Scientist: Our target is a head-tail adaptor protein from Pseudomonas. The site lies mostly on its strands, with neighbouring loops and a little helix, and the binder is an antibody Fv.

Target sequence: MASSIGTREPESGELDRRITIRLREDLPVDDADLDAVFTQPRHRWAKIRAVGTAVYTDSVQTDDKITHRMWVRLLGGVTTSHEVVAGGKIYRVKRCAPWGAGKRFTLIEVEELGQQQEEGGLYG

Starting binder: VH: EVQLVESGGGLVQPGGSLRLSCAASGYISDDHLFHWVRQAPGKGLEWVGMIYPFSGVTRFNPNFKDRFTISADTSKNTAYLQMNSLRAEDTAVYYCATGEGEENRFIYWGQGTLVTVSS VL: DIQMTQSPSSLSASVGDRVTITCKSSQSFNRLLSYAYYVAWYQQKPGKAPKLLIYWNSNLHSGVPSRFSGSGSGTDFTLTISSLQPEDFATYYCQQDYFDELTFGQGTKVEIK

A model of the two together, with the target as the first chain:
């Protein structure tokens, strides 16, 4: 069976998850710790799929640790300095590249880091 | 620039139905969202709901979810607001609005269409 | 669930006055996002559609005069007009889009004194 994740563009109805892509910076605080600061949030509709075991295993062997793939309509400027928030979870951007014929989409490959803040999925 | 034109407003009796249209023209990308915002006479703005035409996903102000539906025809760059079981308190100017791409910033607004619900 | 409460509901002012309008969210934003960013401000004149002034709390929309500024964090957000001009007499609305449901404040009418 061919892998469907790596071979085709998202269908129109598959972009049904709301994500926020934001720039992460770590700033020092008085007690020598770092606080994350998030700037320039951008909202997009995305297709989100967990990667299979084989893809995850290969990504860990290359130190890329990919857990999910996210497709959005073409979007520039997403780097490994960005995070994605979706469904109350935070993801680190690991790779990002144009996808599909004509490069009409962007594939963002991410590592799930965990749940967002205790305040019930509120962002702000 | 994007231009938005609403149509379909008018006088309707309580319990009736109307379908509003929002036709978009100018430079429109496939990733624009359409929003409906209403304003009763002398009152403030109230968000009704939105559609992302590319995927068909909709979101609603919970106060309208059971009586109103939103659809789009991507071949015509047009969004629709179907209003059912209309009440006098639904009397308002109905605007459509959009931003740039998928952002919820309302940069472009139509002129609005008046819906009057009275007997 | 999120309500945006504006104050005052109306005010009277003269040309040249500094005007401050506040908007309070019913729920606090996360402190890790102290650069609050899902708040926008709109201006509406009678018989016209609203116009965007400020997005992401403090970013001035293209073409908006620099006398307009936005600020705030947590639950409290402010629109300031540093020196009121004749064309600024209008109703102003805050808006949030943080919680997957967009809500407007009830509006603040700025009138000639």
């Amino acid at each position: 069976m061919a892998s469907s994740i790596g071979t085709r563009e998202p269908e129109s109805g598959e972009l049904d998850r709301r994500i926020t892509i934001r720039l992460r910076e770590d700033l020092p605080v008085d007690d020598a710790d770092l606080d994350a600061v998030f700037t320039q949030p951008r909202h997009r509709w995305a297709k989100i799929r967990a990667v299979g075991t084989a893809v995850y295993t290969d990504s860990v062997q290359t130190d890329d640790k990919i857990t999910h793939r996210m497709w959005v309509r073409l979007l520039g400027g997403v780097t490994t300095s960005h995070e994605v928030v979706a469904g109350g979870k935070i993801y680190r951007v690991k790779r990002c590249a144009p996808w599909g014929a004509g490069k009409r989409f962007t594939l963002i490959e991410v590592e799930e880091l965990g749940q967002q803040q205790e305040e019930g999925g509120l962002y702000g | 620039e994007v231009q938005l034109v609403e149509s379909g407003g008018g006088l309707v009796q309580p319990g009736g139905s109307l379908r509003l249209s929002c036709a978009a023209s100018g430079y429109i990308s496939d990733d624009h969202l359409f929003h409906w915002v209403r304003q009763a006479p002398g009152k403030g703005l109230e968000w009704v709901g939105m559609i992302y035409p590319f995927s068909g996903v909709t979101r609603f102000n919970p106060n309208f979810k059971d009586r109103f539906t939103i659809s789009a025809d991507t071949s015509k760059n047009t969004a629709y607001l179907q209003m059912n079981s209309l009440r006098a308190e639904d009397t308002a100017v109905y605007y459509c609005a959009t931003g740039e791409g998928e952002e919820n910033r309302f940069i472009y607004w139509g002129q609005g269409t008046l819906v009057t619900v009275s007997s | 669930d999120i309500q945006m409460t504006q104050s005052p509901s109306s005010l009277s002012a003269s040309v040249g006055d500094r005007v401050t309008i506040t908007c309070k969210s019913s729920q606090s934003f996360n402190r890790l996002l102290s650069y609050a960013y899902y708040v926008a401000w709109y201006q509406q004149k009678p018989g016209k559609a609203p116009k965007l002034l400020i997005y992401w709390n403090s970013n001035l929309h293209s073409g908006v005069p620099s006398r307009f500024s936005g600020s705030g964090s947590g639950t409290d957000f402010t629109l300031t007009i540093s020196s009121l001009q004749p064309e600024d007499f209008a109703t102003y609305y805050c808006q949030q889009d943080y919680f997957d449901e967009l809500t407007f404040g009830q509006g603040t009418k700025v009138e000639i004194k």

Colleague: Every structure and binding change here comes from a computational model of the interface, not from measurement. Numbering is sequential along each chain. Residues marked heavy or light are the binder's; the others are the target's.

Scientist: The starting design is our first reference. Heavy Glu103 in CDR-H3 forms a salt bridge with target Arg44, and light Phe99 in CDR-L3 rests against Leu122. What does changing both to tryptophan do to affinity?

Colleague: It sharply reduces predicted affinity, and no reliable pose emerges. Losing the charge pair is a plausible cause, though added bulk at either position could contribute.

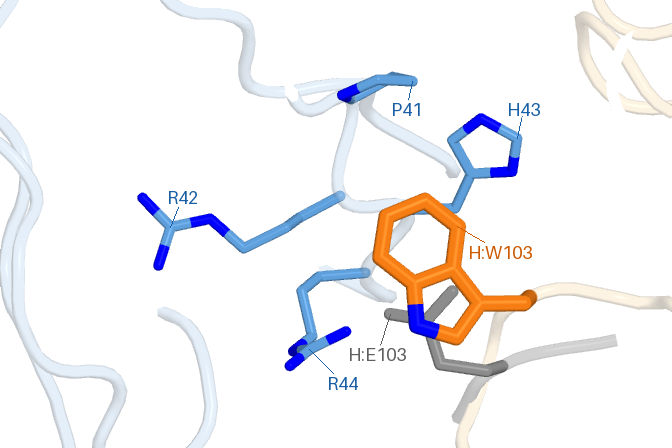
Heavy glutamate 103 to tryptophan near target His43 and Arg44, with the old side chain gray, the new one orange and target residues blue. These views use one predicted model apiece and draw its polar contacts as dashes; the text counts only contacts that most of the models share.

Scientist: Heavy Val57 in CDR-H2 contacts target Asp16 and Trp45, while light Asn30 has no lasting contact. True or false: with heavy valine 57 to isoleucine and light asparagine 30 to tyrosine, the binder no longer binds as well as the reference.

Colleague: False; it is predicted to bind better and becomes the reference. Heavy Ile57 keeps both partners, light Tyr30 finds none, and heavy Glu103 gains contacts with Arg42 and His43. Isoleucine may fill the space better, but neither edit is isolated.

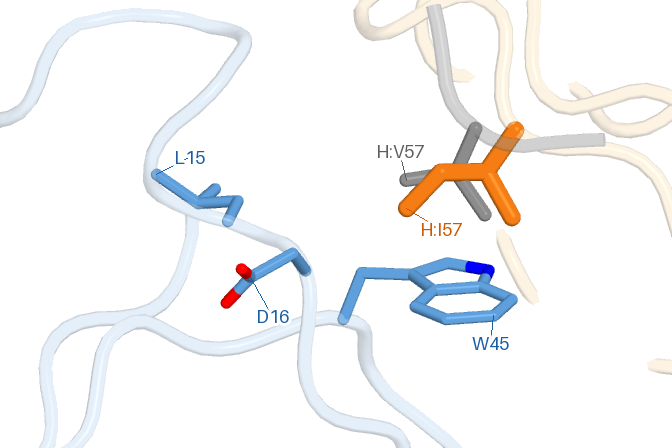
Heavy valine 57 to isoleucine beside target Leu15, Asp16 and Trp45.

Scientist: Heavy Glu102 hydrogen-bonds with target Arg18 and the Trp45 backbone, and light Tyr37 lies against Phe38 and Thr39. Does a variant with heavy glutamate 102 to phenylalanine and light tyrosine 37 to threonine retain less affinity?

Colleague: Yes, far less in the prediction, with no dependable placement. An acid between arginines and a packing ring disappear together, so either loss could matter.

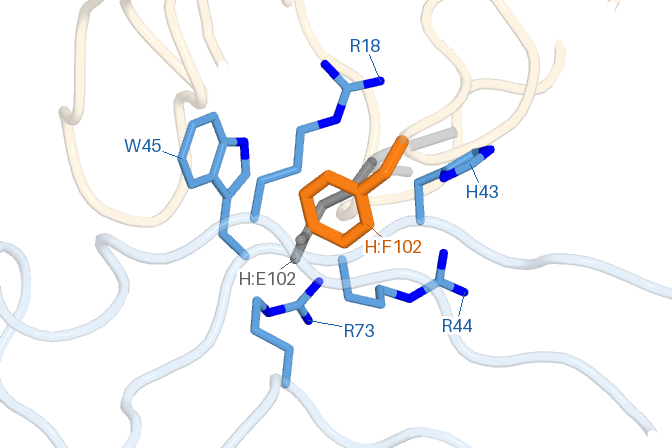
Heavy glutamate 102 to phenylalanine among target Arg18, Arg44 and Trp45.

Scientist: Heavy Tyr52 sits against target Trp45, and light Arg31 grazes Asp35. Do heavy tyrosine 52 to phenylalanine and light arginine 31 to valine weaken binding?

Colleague: Yes, modelled binding weakens. Heavy Phe52 still meets Trp45 and light Val31 reaches Glu119, but the binder shifts, losing hydrogen bonds to Ser12 and His43. The missing hydroxyl or charge may help set its orientation.

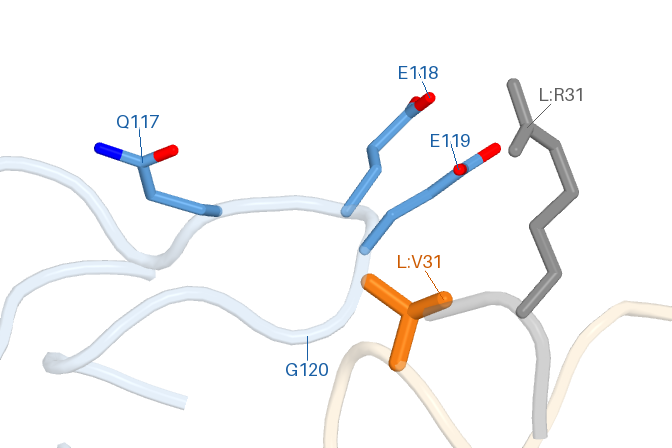
Light arginine 31 to valine near target Glu119, with the old binder overlaid on the new pose.

Scientist: Heavy Ile28 makes no consistent contact, and heavy Ser55 brushes target Ser12 and Leu15. Is heavy isoleucine 28 to threonine with heavy serine 55 to threonine a gain-of-affinity pair?

Colleague: Yes, predicted affinity improves, and both edits stay. Their own contacts are unchanged, but the pose moves and heavy Tyr52 gains a hydrogen bond to Arg73, so the benefit may be indirect.

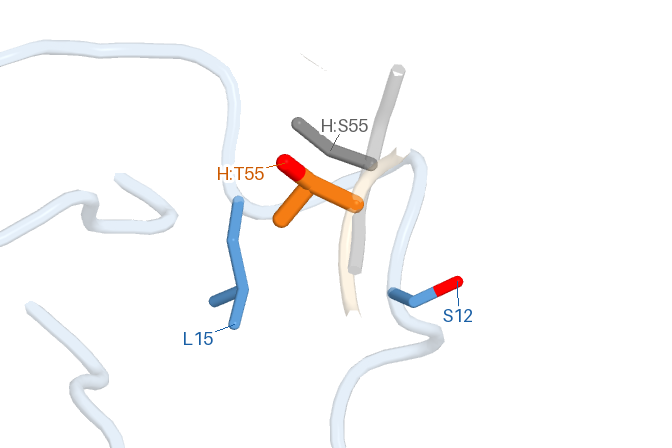
Heavy serine 55 to threonine beside target Ser12 and Leu15.

Scientist: Heavy Leu33 in CDR-H1 only just reaches target Trp45. True or false: heavy leucine 33 to aspartate changes binding very little.

Colleague: False; computed binding deteriorates badly, and the pose is unresolved. Even with so little direct contact, putting a charge beside that indole may carry a large cost for shedding water.

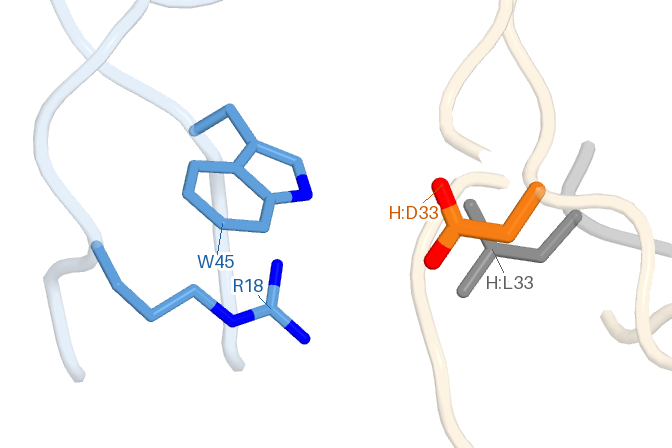
Heavy leucine 33 to aspartate near target Arg18 and Trp45.

Scientist: Heavy Ile57 leans on target Trp45, and light Leu32 on Glu119. What do heavy isoleucine 57 to aspartate and light leucine 32 to tyrosine do to affinity?

Colleague: They greatly reduce it in the model. Heavy Asp57 touches and hydrogen-bonds to Trp45, and light Tyr32 skims Asp35, but the binder moves, dropping hydrogen bonds to Arg73, Ser12 and Arg18. The new bond apparently cannot repay those losses.

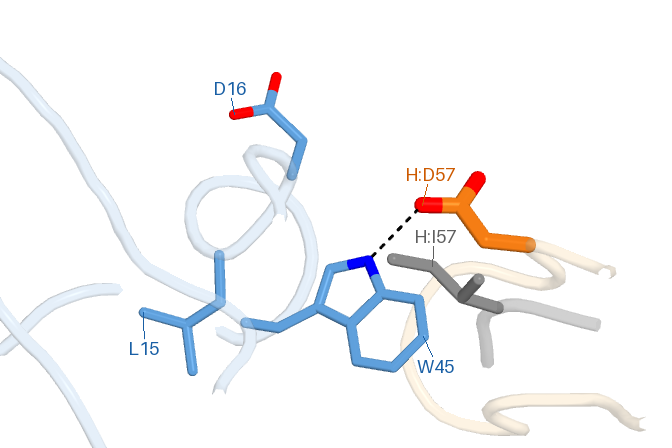
Heavy isoleucine 57 to aspartate beside target Asp16 and Trp45.

Scientist: Heavy Tyr52 engages both target Trp45 and Arg73. Does the heavy tyrosine 52 to leucine variant retain less affinity than the reference?

Colleague: Yes, it is expected to retain much less, and no trustworthy pose appears. Hydrophobicity alone seems unable to replace a flat ring bearing a hydroxyl.

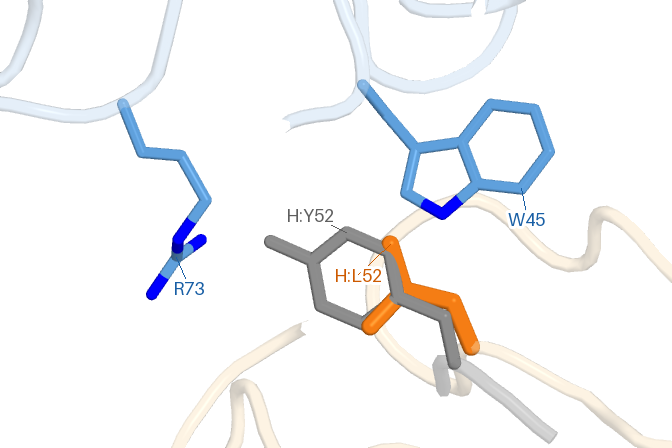
Heavy tyrosine 52 to leucine near target Trp45 and Arg73.

Scientist: Neither light Ala36 in CDR-L1 nor light His61 in CDR-L2 steadily touches the target. Do light alanine 36 to valine and light histidine 61 to glutamine weaken binding?

Colleague: No, they strengthen predicted binding, giving a new reference. Light Val36 meets target Pro41, while light Gln61 stays out of contact. The pose adjusts, bringing heavy Phe54 against Phe105, though light Tyr38 leaves Pro41. Extra nonpolar contact may help, but the edits are not separated.

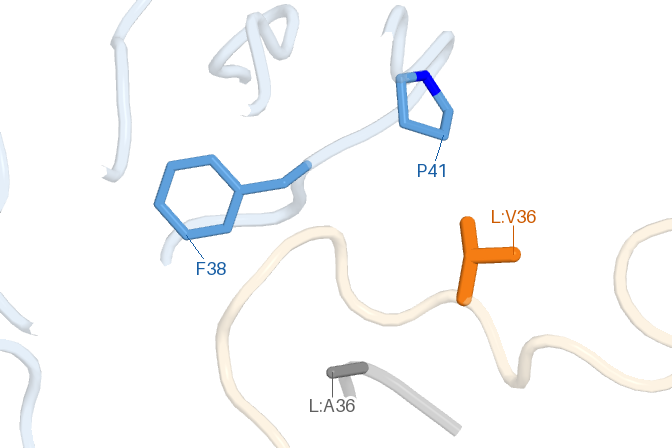
Light alanine 36 to valine near target Phe38 and Pro41, with the old binder overlaid on the new pose.

Scientist: Heavy Tyr52 still touches target Trp45 and hydrogen-bonds to Arg73. Is heavy tyrosine 52 to asparagine a gain-of-affinity edit?

Colleague: No, computed affinity falls steeply, without a credible pose. Asparagine can form hydrogen bonds, but probably lacks the reach and surface to serve both partners.

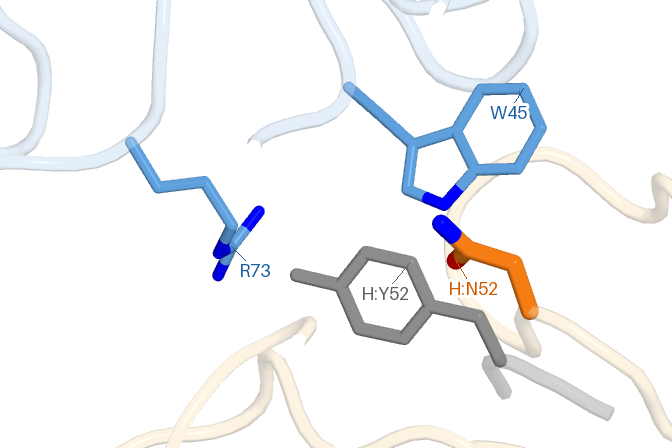
Heavy tyrosine 52 to asparagine near target Trp45 and Arg73.

Scientist: Its neighbour, heavy Pro53, has no stable target contact. True or false: heavy tyrosine 52 to asparagine with heavy proline 53 to glycine changes binding very little from the reference.

Colleague: False; predicted binding deteriorates severely, and placement is again uncertain. Any flexibility from glycine does not appear to compensate for the missing ring.

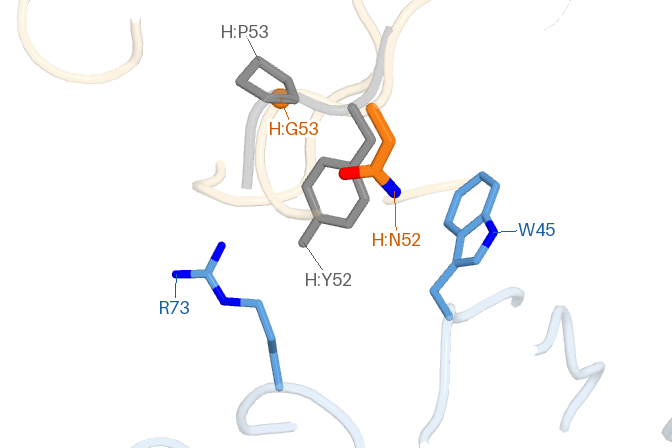
Heavy tyrosine 52 to asparagine and heavy proline 53 to glycine near target Trp45 and Arg73, with the variant overlaid on the earlier pose.

Scientist: Heavy Asp31 grazes target Arg73, while heavy Glu103 hydrogen-bonds to His43 and pairs with Arg44. What do heavy aspartate 31 to tyrosine and heavy glutamate 103 to asparagine do to affinity?

Colleague: They cut modelled affinity drastically, leaving no convincing pose. Both remove acids near arginines, which suggests that charge matching matters.

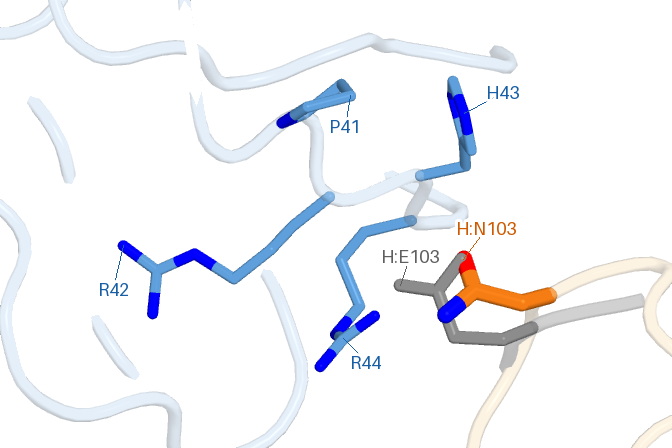
Heavy glutamate 103 to asparagine beside target His43 and Arg44.

Scientist: Heavy Ile107 in CDR-H3 has no persistent target contact. True or false: with heavy isoleucine 107 to alanine, the binder no longer binds as well.

Colleague: True, it is predicted to bind less well. Alanine makes no contact either, so the contacts don't explain this; perhaps isoleucine supports the loop.

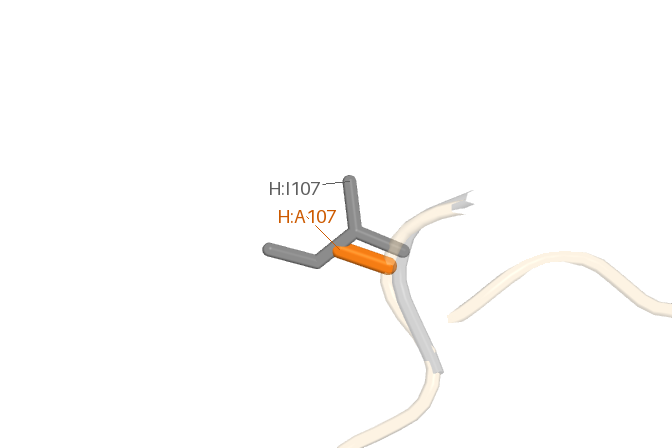
Heavy isoleucine 107 to alanine, with no target residue close enough to draw.

Scientist: Heavy Met50 in CDR-H2 lightly touches target Trp45. Does the heavy methionine 50 to tyrosine variant retain less affinity?

Colleague: No, it is predicted to hold more, and becomes the reference. Heavy Tyr50 lies against Trp45 and hydrogen-bonds to both it and Arg18. As the pose shifts, heavy Arg59 also meets Trp45, although heavy Glu103 loses contacts with His43. A ring with a polar tip seems well suited to this pairing of indole and arginine.

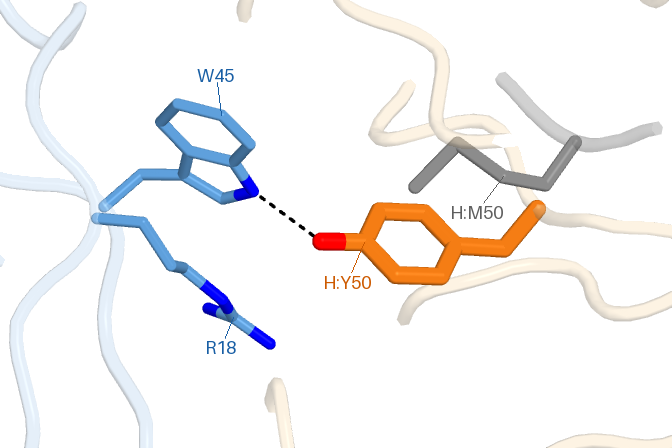
Heavy methionine 50 to tyrosine beside target Arg18 and Trp45.

Scientist: In CDR-L3, light Tyr98 brushes target Gln116, and light Asp100 forms a salt bridge with Arg18. Do light tyrosine 98 to arginine and light aspartate 100 to glutamate weaken binding?

Colleague: Yes, greatly, according to the prediction. Light Glu100 keeps the bridge, but light Arg98 finds no steady partner. The binder shifts, losing the packing of heavy Tyr50 against Trp45 and CDR-L1 contacts with Asp35 and Phe38. The longer acid or the new positive charge may displace it.

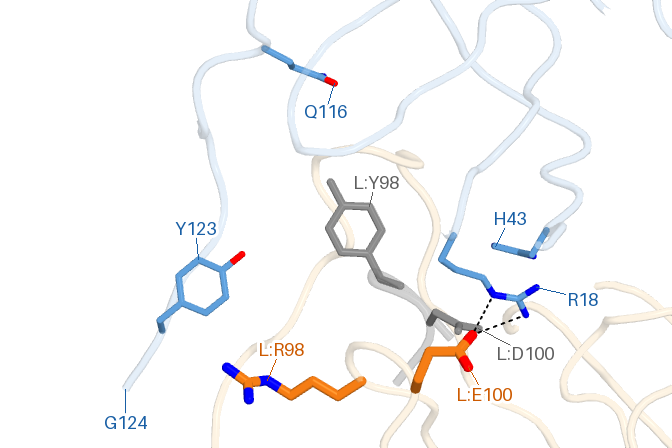
Light aspartate 100 to glutamate and light tyrosine 98 to arginine near target Arg18, His43 and Gln116.

Scientist: Which design is best overall?

Colleague: The one carrying heavy Thr28, Tyr50, Thr55 and Ile57 with light Tyr30, Val36 and Gln61. Its predicted binding is far better than the starting design's, and its interface is modelled with confidence.

Final binder: VH: EVQLVESGGGLVQPGGSLRLSCAASGYTSDDHLFHWVRQAPGKGLEWVGYIYPFTGITRFNPNFKDRFTISADTSKNTAYLQMNSLRAEDTAVYYCATGEGEENRFIYWGQGTLVTVSS VL: DIQMTQSPSSLSASVGDRVTITCKSSQSFYRLLSYVYYVAWYQQKPGKAPKLLIYWNSNLQSGVPSRFSGSGSGTDFTLTISSLQPEDFATYYCQQDYFDELTFGQGTKVEIK

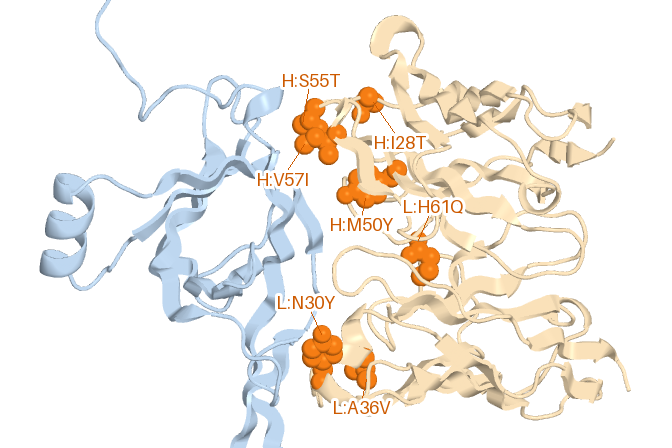
The whole final complex, with the target pale blue, the binder pale orange and side chains that differ from the start as orange spheres.

Scientist: So what does this target want from a binder?

Colleague: The predictions favor aromatic and nonpolar side chains around target Trp45: tyrosines at heavy 50 and 52 and isoleucine at heavy 57, with heavy Phe54 covering Leu15 and Phe105. They favor acids facing the arginines: heavy Asp30 for Arg73, heavy Glu103 for Arg44, and heavy Glu102 and light Asp100 for Arg18. Light Leu33, Ser34, Tyr37, Tyr38 and Trp56 supply packing and backbone hydrogen bonds along the target stretch from Asp35 to His43.

They disfavor removing the ring at heavy 52, placing aspartate at heavy 33 and trimming heavy 107 to alanine. Paired edits also caution, less conclusively, against replacing the CDR-H3 glutamates, putting an acid at heavy 57, or altering light 98 and 100 even when the salt bridge survives.